The target is a symmetrical bis(5'-nucleosyl)-tetraphosphatase from Eubacteriales, or possibly one domain of it: MYNEEYIMNSLELIMPEERFRHSVGVAQTAEKLALKYNADPDKARLAGLLHDVARDFDDNEMLARAKKAELQISEFGFAMPILLHGPIGAIMAGEEFGITDQEILNAIALHTVGSEYMSQLDKILFVADKIEPNRKFKNVDIIRQQVEMDLDLALISCFDESIRYALKIGCLLHPTSIKARNELLRVRGSFRK

The starting design is a 63-residue minibinder: RRRFSDDDAEDFNFIFSFLRRAKKRARGSSSRREYRRLAFFILFLAFYLFKNGGLYELAALVR

Structure prediction before any mutation:
Amino acid sequence: MYNEEYIMNSLELIMPEERFRHSVGVAQTAEKLALKYNADPDKARLAGLLHDVARDFDDNEMLARAKKAELQISEFGFAMPILLHGPIGAIMAGEEFGITDQEILNAIALHTVGSEYMSQLDKILFVADKIEPNRKFKNVDIIRQQVEMDLDLALISCFDESIRYALKIGCLLHPTSIKARNELLRVRGSFRK
Amino acid sequence: RRRFSDDDAEDFNFIFSFLRRAKKRARGSSSRREYRRLAFFILFLAFYLFKNGGLYELAALVR
Repeated sequence: MYNEEYIMNSLELIMPEERFRHSVGVAQTAEKLALKYNADPDKARLAGLLHDVARDFDDNEMLARAKKAELQISEFGFAMPILLHGPIGAIMAGEEFGITDQEILNAIALHTVGSEYMSQLDKILFVADKIEPNRKFKNVDIIRQQVEMDLDLALISCFDESIRYALKIGCLLHPTSIKARNELLRVRGSFRK
Repeated sequence: RRRFSDDDAEDFNFIFSFLRRAKKRARGSSSRREYRRLAFFILFLAFYLFKNGGLYELAALVR
């Protein structure tokens, strides 16, 4: 059993106020989705609380932490160190917050770009991060409606939103996100030929 | 995996209070960056000492 009060107090002290409020929103949203989709709600809540613990490091700190942890950094991690906050956050969850559960750690690690192979918890955290009550982007309410009936449909929409945004601002598209999105469509048969 | 006693919770509360005071003193972008480094270091140290002994002594130093 992890000490959630210690985690909450610590996060409030190290996160900017808006980031902490978001993290609490993600924790609550992930817990509700876990109950709905038969995943562990306590694990979902903890993953949500901790998922952004590394989010606010600058590029130099992010790369330094990745190197100290001996993470393999792809060309995309060097080009966009912000993407490392998933894997770095998972390491910190283990080392600073005592999280030993690999499902929680994997969900945190994968929340930035996804994976072709996502557990139910991984999917829940990814979607909760996009739709928690403080999120206000244009299509968020559509995704909130989708997740009431179909987690994988909502997840596809989350990937689509991230891809649309990357194209709009001209940043790199991480190939794992594209592969993850395509795998969901392929398995569902819901793509145009 | 070590669980928190009432004494451990009290010791952590002194550490949290110390960091809350340091946070209030941190005005401006440079001071907030230094505060966050301090907070990460102190909380890492506190958790390490909780697991390995010495948390009380750290709490006493910041009391």

The site joins the target's N-terminal region, including helical residues Tyr6, Leu13 and Ile14, to Phe57 and the stretch around Glu96. The binder's opening loop meets the target's N terminus, its first helix lies against Tyr6 and Leu13, and its second spans from Leu13 to Glu96. All structures and binding outcomes described here are computed predictions, not measurements.

## Trial 1: position 1

Carrying arginine 1 to methionine in its opening loop, the binder is predicted to attach far less firmly. The arginine rests against target Tyr2, whereas the variant cannot be placed reliably. Losing the positive charge may matter, but this contact alone does not explain so large an effect.

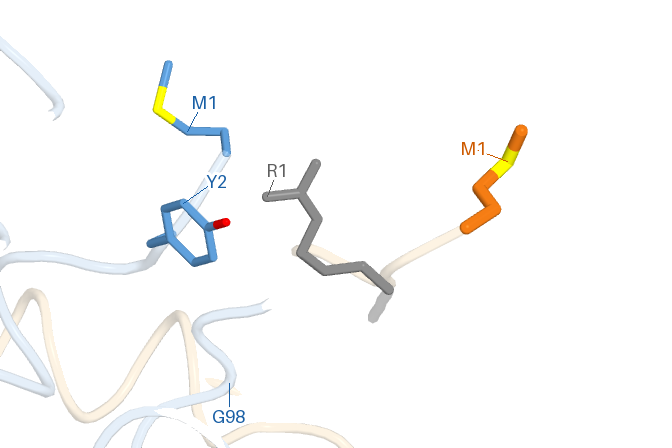
Arginine 1 to methionine, overlaid on the earlier pose, with the old side chain gray, the new one orange, and target Met1, Tyr2 and Gly98 blue. Throughout, dashed lines are the polar contacts of just the one model drawn; only those that persist from model to model count as bonds in the text.

## Trial 2: position 16

Against the running best, still the starting design, the phenylalanine 16 to leucine variant loses on predicted affinity. In the first helix, the ring covers target Tyr6, Asn9 and Leu13, while leucine misses Asn9. Binder Arg20 also loses its hydrogen bond to Asn9, and binder Phe4 and Leu19 lose packing, suggesting that the ring helps seat its neighbours.

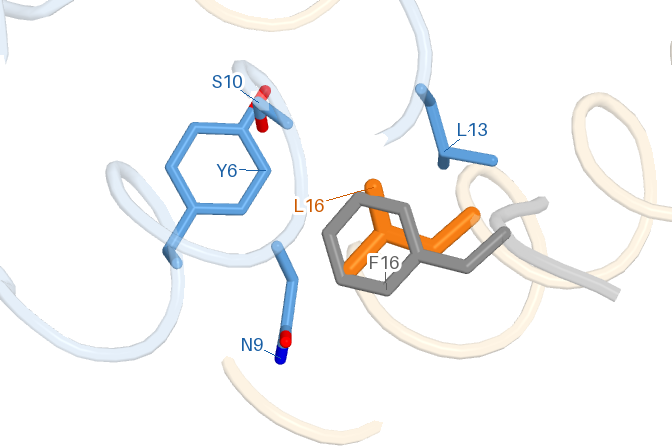
Phenylalanine 16 to leucine, with target Tyr6, Asn9, Ser10 and Leu13.

## Trial 3: positions 16, 39 and 44

Given phenylalanine 16 to serine, alanine 39 to methionine and phenylalanine 44 to tryptophan, modelled binding drops sharply. Beforehand, second-helix Ala39 grazes target Leu13 and Ile14, and Phe44 lies against target Glu96. No dependable complex emerges afterwards. Removing the ring at position 16 is a plausible cause, but either enlarged side chain could contribute.

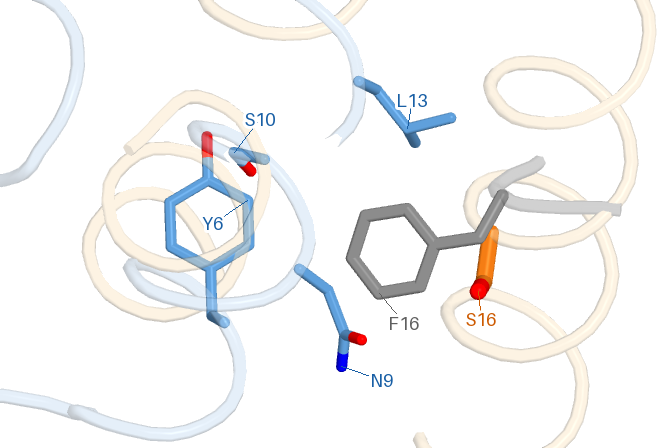
Phenylalanine 16 to serine, overlaid on the earlier pose, with target Tyr6, Asn9, Ser10 and Leu13.

## Trial 4: position 9

The model suggests that alanine 9 to asparagine leaves affinity higher than before. This first-helix alanine has no lasting contact, while asparagine just reaches target Asn3. An amide may suit that polar neighbour, though so light a touch explains little. The substitution is carried forward.

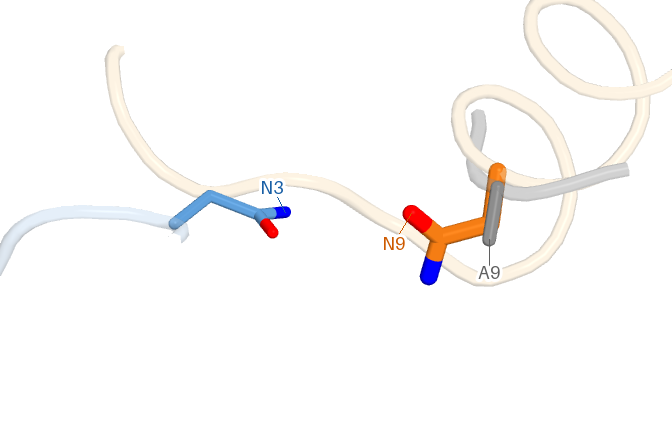
Alanine 9 to asparagine, with target Asn3.

## Trial 5: position 40

Carrying phenylalanine 40 to arginine in its second helix, the binder is expected to attach more firmly. The ring sits against target Ile14, Phe57 and Met92. Arginine gives up Met92 but hydrogen-bonds to the backbone of target Val53, so its advantage may lie in pairing a nonpolar stem with a polar tip. Binder Asn9 now hydrogen-bonds to target Asn3, and binder Arg36 meets target Pro16. This becomes the running best.

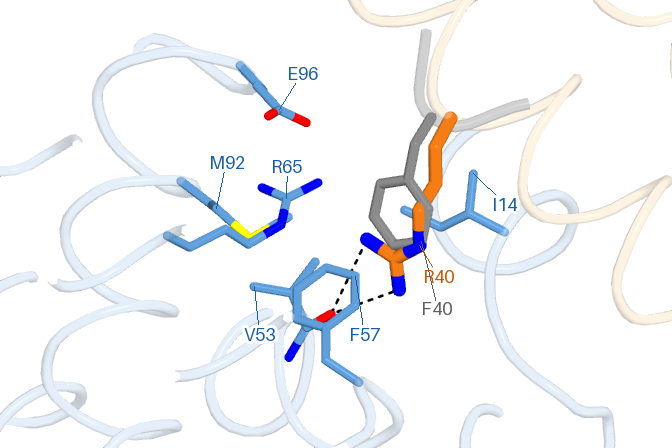
Phenylalanine 40 to arginine, with target residues including Ile14, Val53, Phe57 and Met92.

## Trial 6: position 4

Against the running best, the phenylalanine 4 to leucine variant loses on computed affinity. The loop phenylalanine touches target Asn3 and Tyr6, but leucine keeps only Asn3, perhaps for lack of reach. Binder Asn9 loses its hydrogen bond, although binder Arg1 gains contact with target Met1.

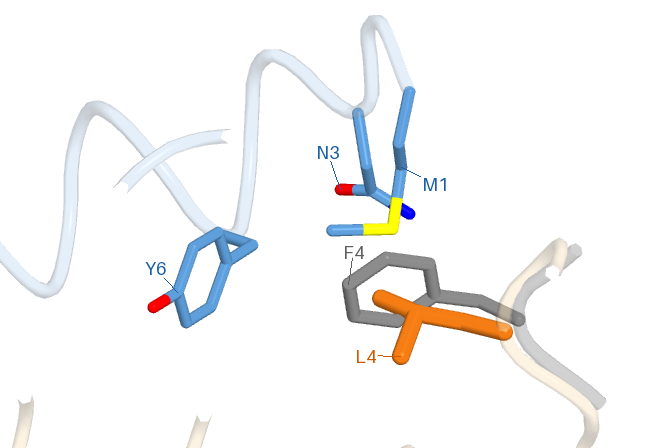
Phenylalanine 4 to leucine, with target Met1, Asn3 and Tyr6.

## Trial 7: positions 1, 20 and 47

Given arginine 1 to glycine, arginine 20 to asparagine and phenylalanine 47 to asparagine, predicted binding drops steeply. Position 1 leaves target Tyr2, and position 20 loses its hydrogen bond to target Asn9. Second-helix Phe47 nestles among target Tyr6 and Glu95 through Gly98, a patch that asparagine only skims. Binder Arg36 gains contact with target Met15. Any of the losses could drive the result.

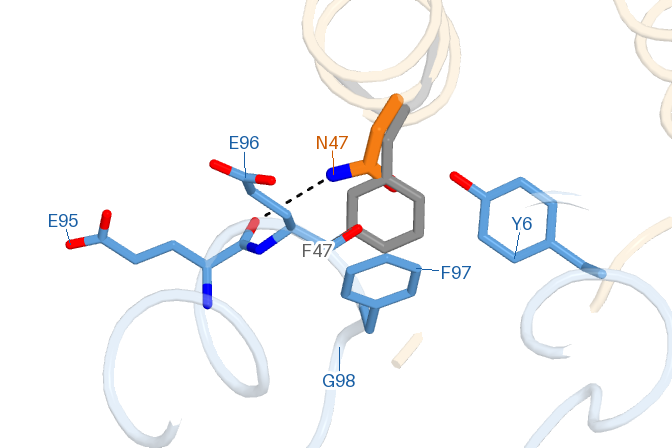
Phenylalanine 47 to asparagine, with target Tyr6 and Glu95 through Gly98.

## Trial 8: position 35

The model suggests that tyrosine 35 to phenylalanine leaves affinity about where it was. The second-helix ring stays against target Leu13 but, lacking a hydroxyl, no longer hydrogen-bonds to its backbone. Binder Lys23 also loses its bond to the backbone of target Glu12. A new salt bridge from binder Arg20 to Glu12 and added packing by binder Arg36 and Ala39 may compensate. Tyrosine is retained.

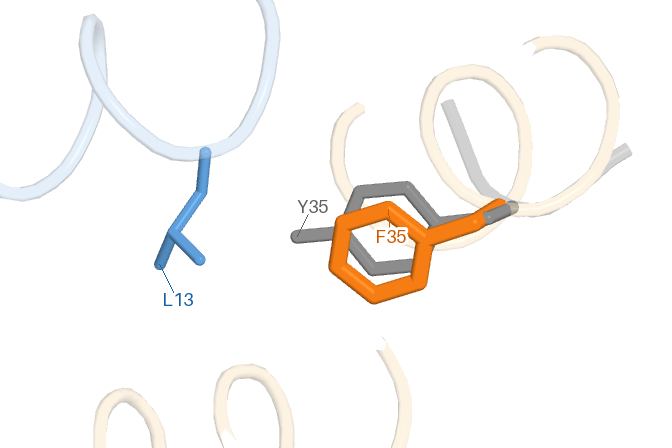
Tyrosine 35 to phenylalanine, with target Leu13.

## Trial 9: position 29

Carrying serine 29 to glycine, the binder is predicted to attach with about equal firmness. Neither residue engages the target consistently from this second-helix position, which probably explains the indifference. Serine stays.

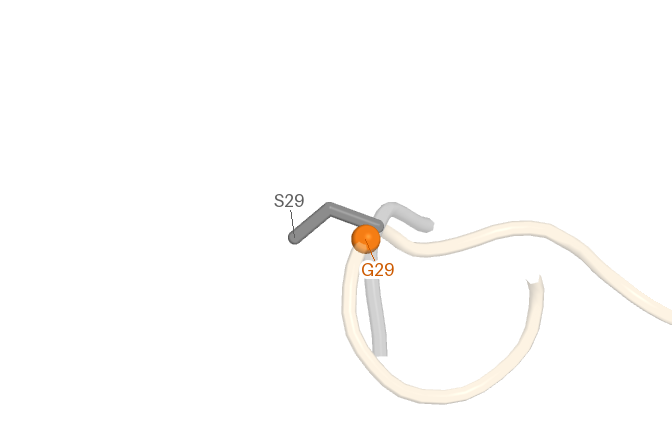
Serine 29 to glycine, with no target residue near enough to draw.

## Trial 10: positions 7, 44 and 48

Against the running best, the variant combining aspartate 7 to arginine, phenylalanine 44 to histidine and tyrosine 48 to glutamine wins on predicted affinity. Histidine keeps the packing against target Glu96 and adds a hydrogen bond that phenylalanine cannot offer. Binder Gln48 newly brushes target Glu95, while position 7 has no stable contact before or after. The new bond is a plausible contributor, as is the more positive charge, but no substitution is tested alone. All three are carried forward.

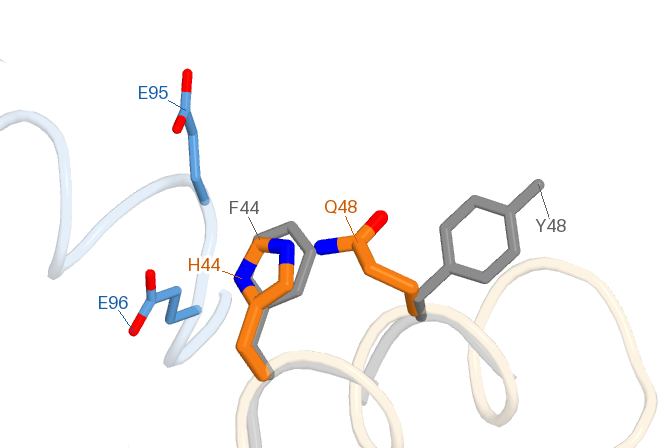
Phenylalanine 44 to histidine and tyrosine 48 to glutamine, with target Glu95 and Glu96.

## Trial 11: position 19

Given leucine 19 to phenylalanine in the first helix, computed binding drops. Both side chains lie against target Leu13, and binder Leu43 gains contact with it too. The contacts do not explain the loss, though the rigid ring may fit less comfortably.

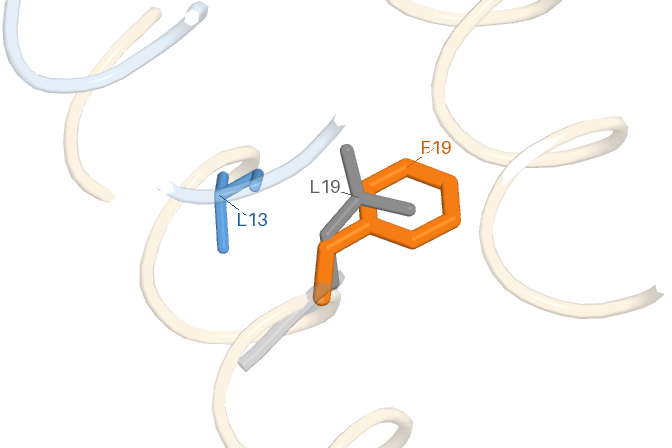
Leucine 19 to phenylalanine, with target Leu13.

## Trial 12: position 47

The model suggests that phenylalanine 47 to isoleucine leaves affinity lower than before. Isoleucine holds target Tyr6 but releases Glu95 through Gly98, and binder Asn9 loses its bond to target Asn3. Hydrophobicity alone appears insufficient, and a broad ring may be needed to bridge these two target segments.

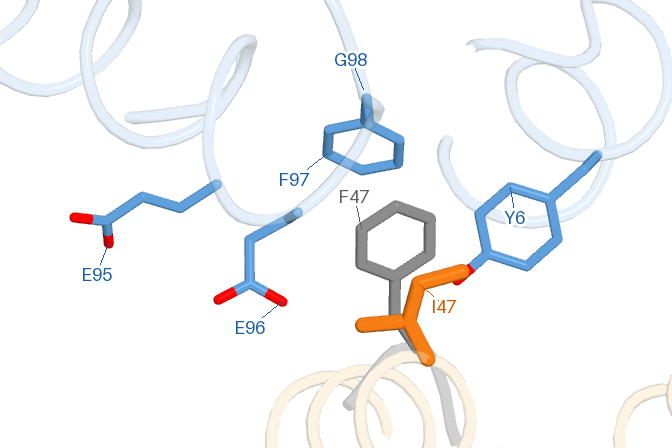
Phenylalanine 47 to isoleucine, with target Tyr6 and Glu95 through Gly98.

## Trial 13: positions 4, 40 and 43

Carrying phenylalanine 4 to tyrosine, arginine 40 to proline and leucine 43 to phenylalanine, the binder is expected to attach far less firmly. The original residues contact target Asn3 and Tyr6, the patch around Val53, and Ser10, respectively, while the variant has no trustworthy placement. Proline cannot replace arginine's hydrogen bond and may distort the second helix, but its share of the loss is unknown.

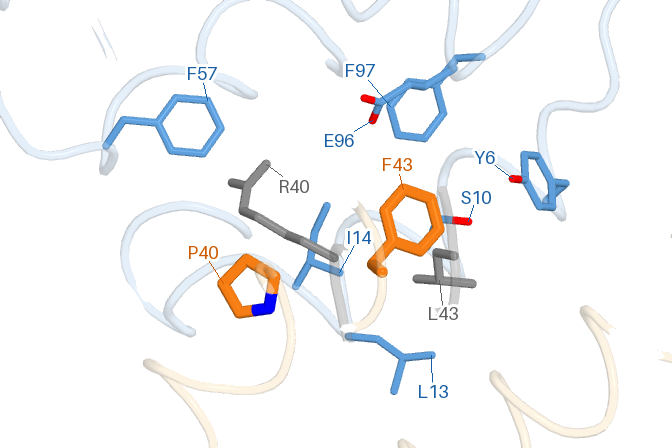
Leucine 43 to phenylalanine and arginine 40 to proline, with target residues including Ser10, Ile14 and Phe57.

## Trial 14: position 39

Against the running best, the alanine 39 to lysine variant loses heavily on modelled affinity. Where alanine makes only glancing contact, lysine presses on target Leu13 and hydrogen-bonds to its backbone. However, binder Lys23 and Tyr35 lose their bonds to the target backbone, and binder Arg36 leaves target Ile14. The long side chain seems to displace more useful interactions than it supplies.

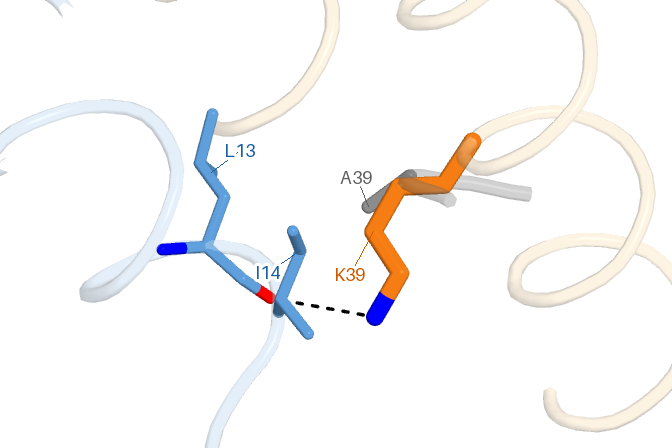
Alanine 39 to lysine, with target Leu13 and Ile14.

## Trial 15: position 4

Given phenylalanine 4 to tyrosine alone, predicted binding drops. Both rings touch target Asn3 and Tyr6, so the contacts offer no explanation. One possibility is a cost for partly burying the hydroxyl.

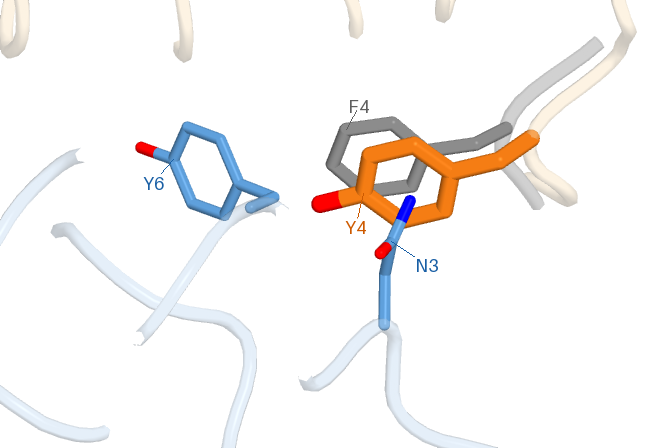
Phenylalanine 4 to tyrosine, with target Asn3 and Tyr6.

## The resulting design

The best design comes from trial 10 and is predicted to bind far better than the start. It carries the new residues Arg7, Asn9, Arg40, His44 and Gln48: RRRFSDRDNEDFNFIFSFLRRAKKRARGSSSRREYRRLARFILHLAFQLFKNGGLYELAALVR

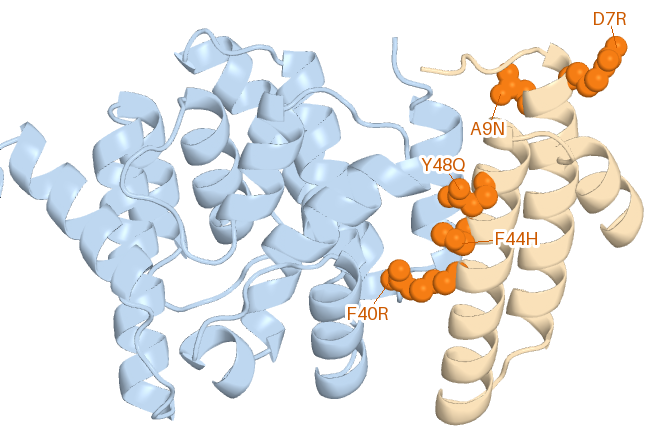
The final complex, with the target pale blue, the binder pale orange and side chains that differ from the start as orange spheres.

The predictions favor a nonpolar core over target Tyr6 and Leu13, with phenylalanine at binder positions 4, 16 and 47 and leucine at 19. Binder Phe12 and Leu43 also pack at the interface, though neither is tested alone. Around this core, they favor arginine at 1, asparagine at 9 facing target Asn3, and arginine at 40 reaching the backbone of target Val53. Histidine at 44, facing target Glu96, is supported only as part of a combination.

The predictions disfavor aliphatic replacements for the rings at binder positions 4, 16 and 47, as well as tyrosine at 4, phenylalanine at 19 and methionine at 1. Position 39 is probably best kept small, whereas the hydroxyl of binder Tyr35 and the side chain of binder Ser29 appear dispensable.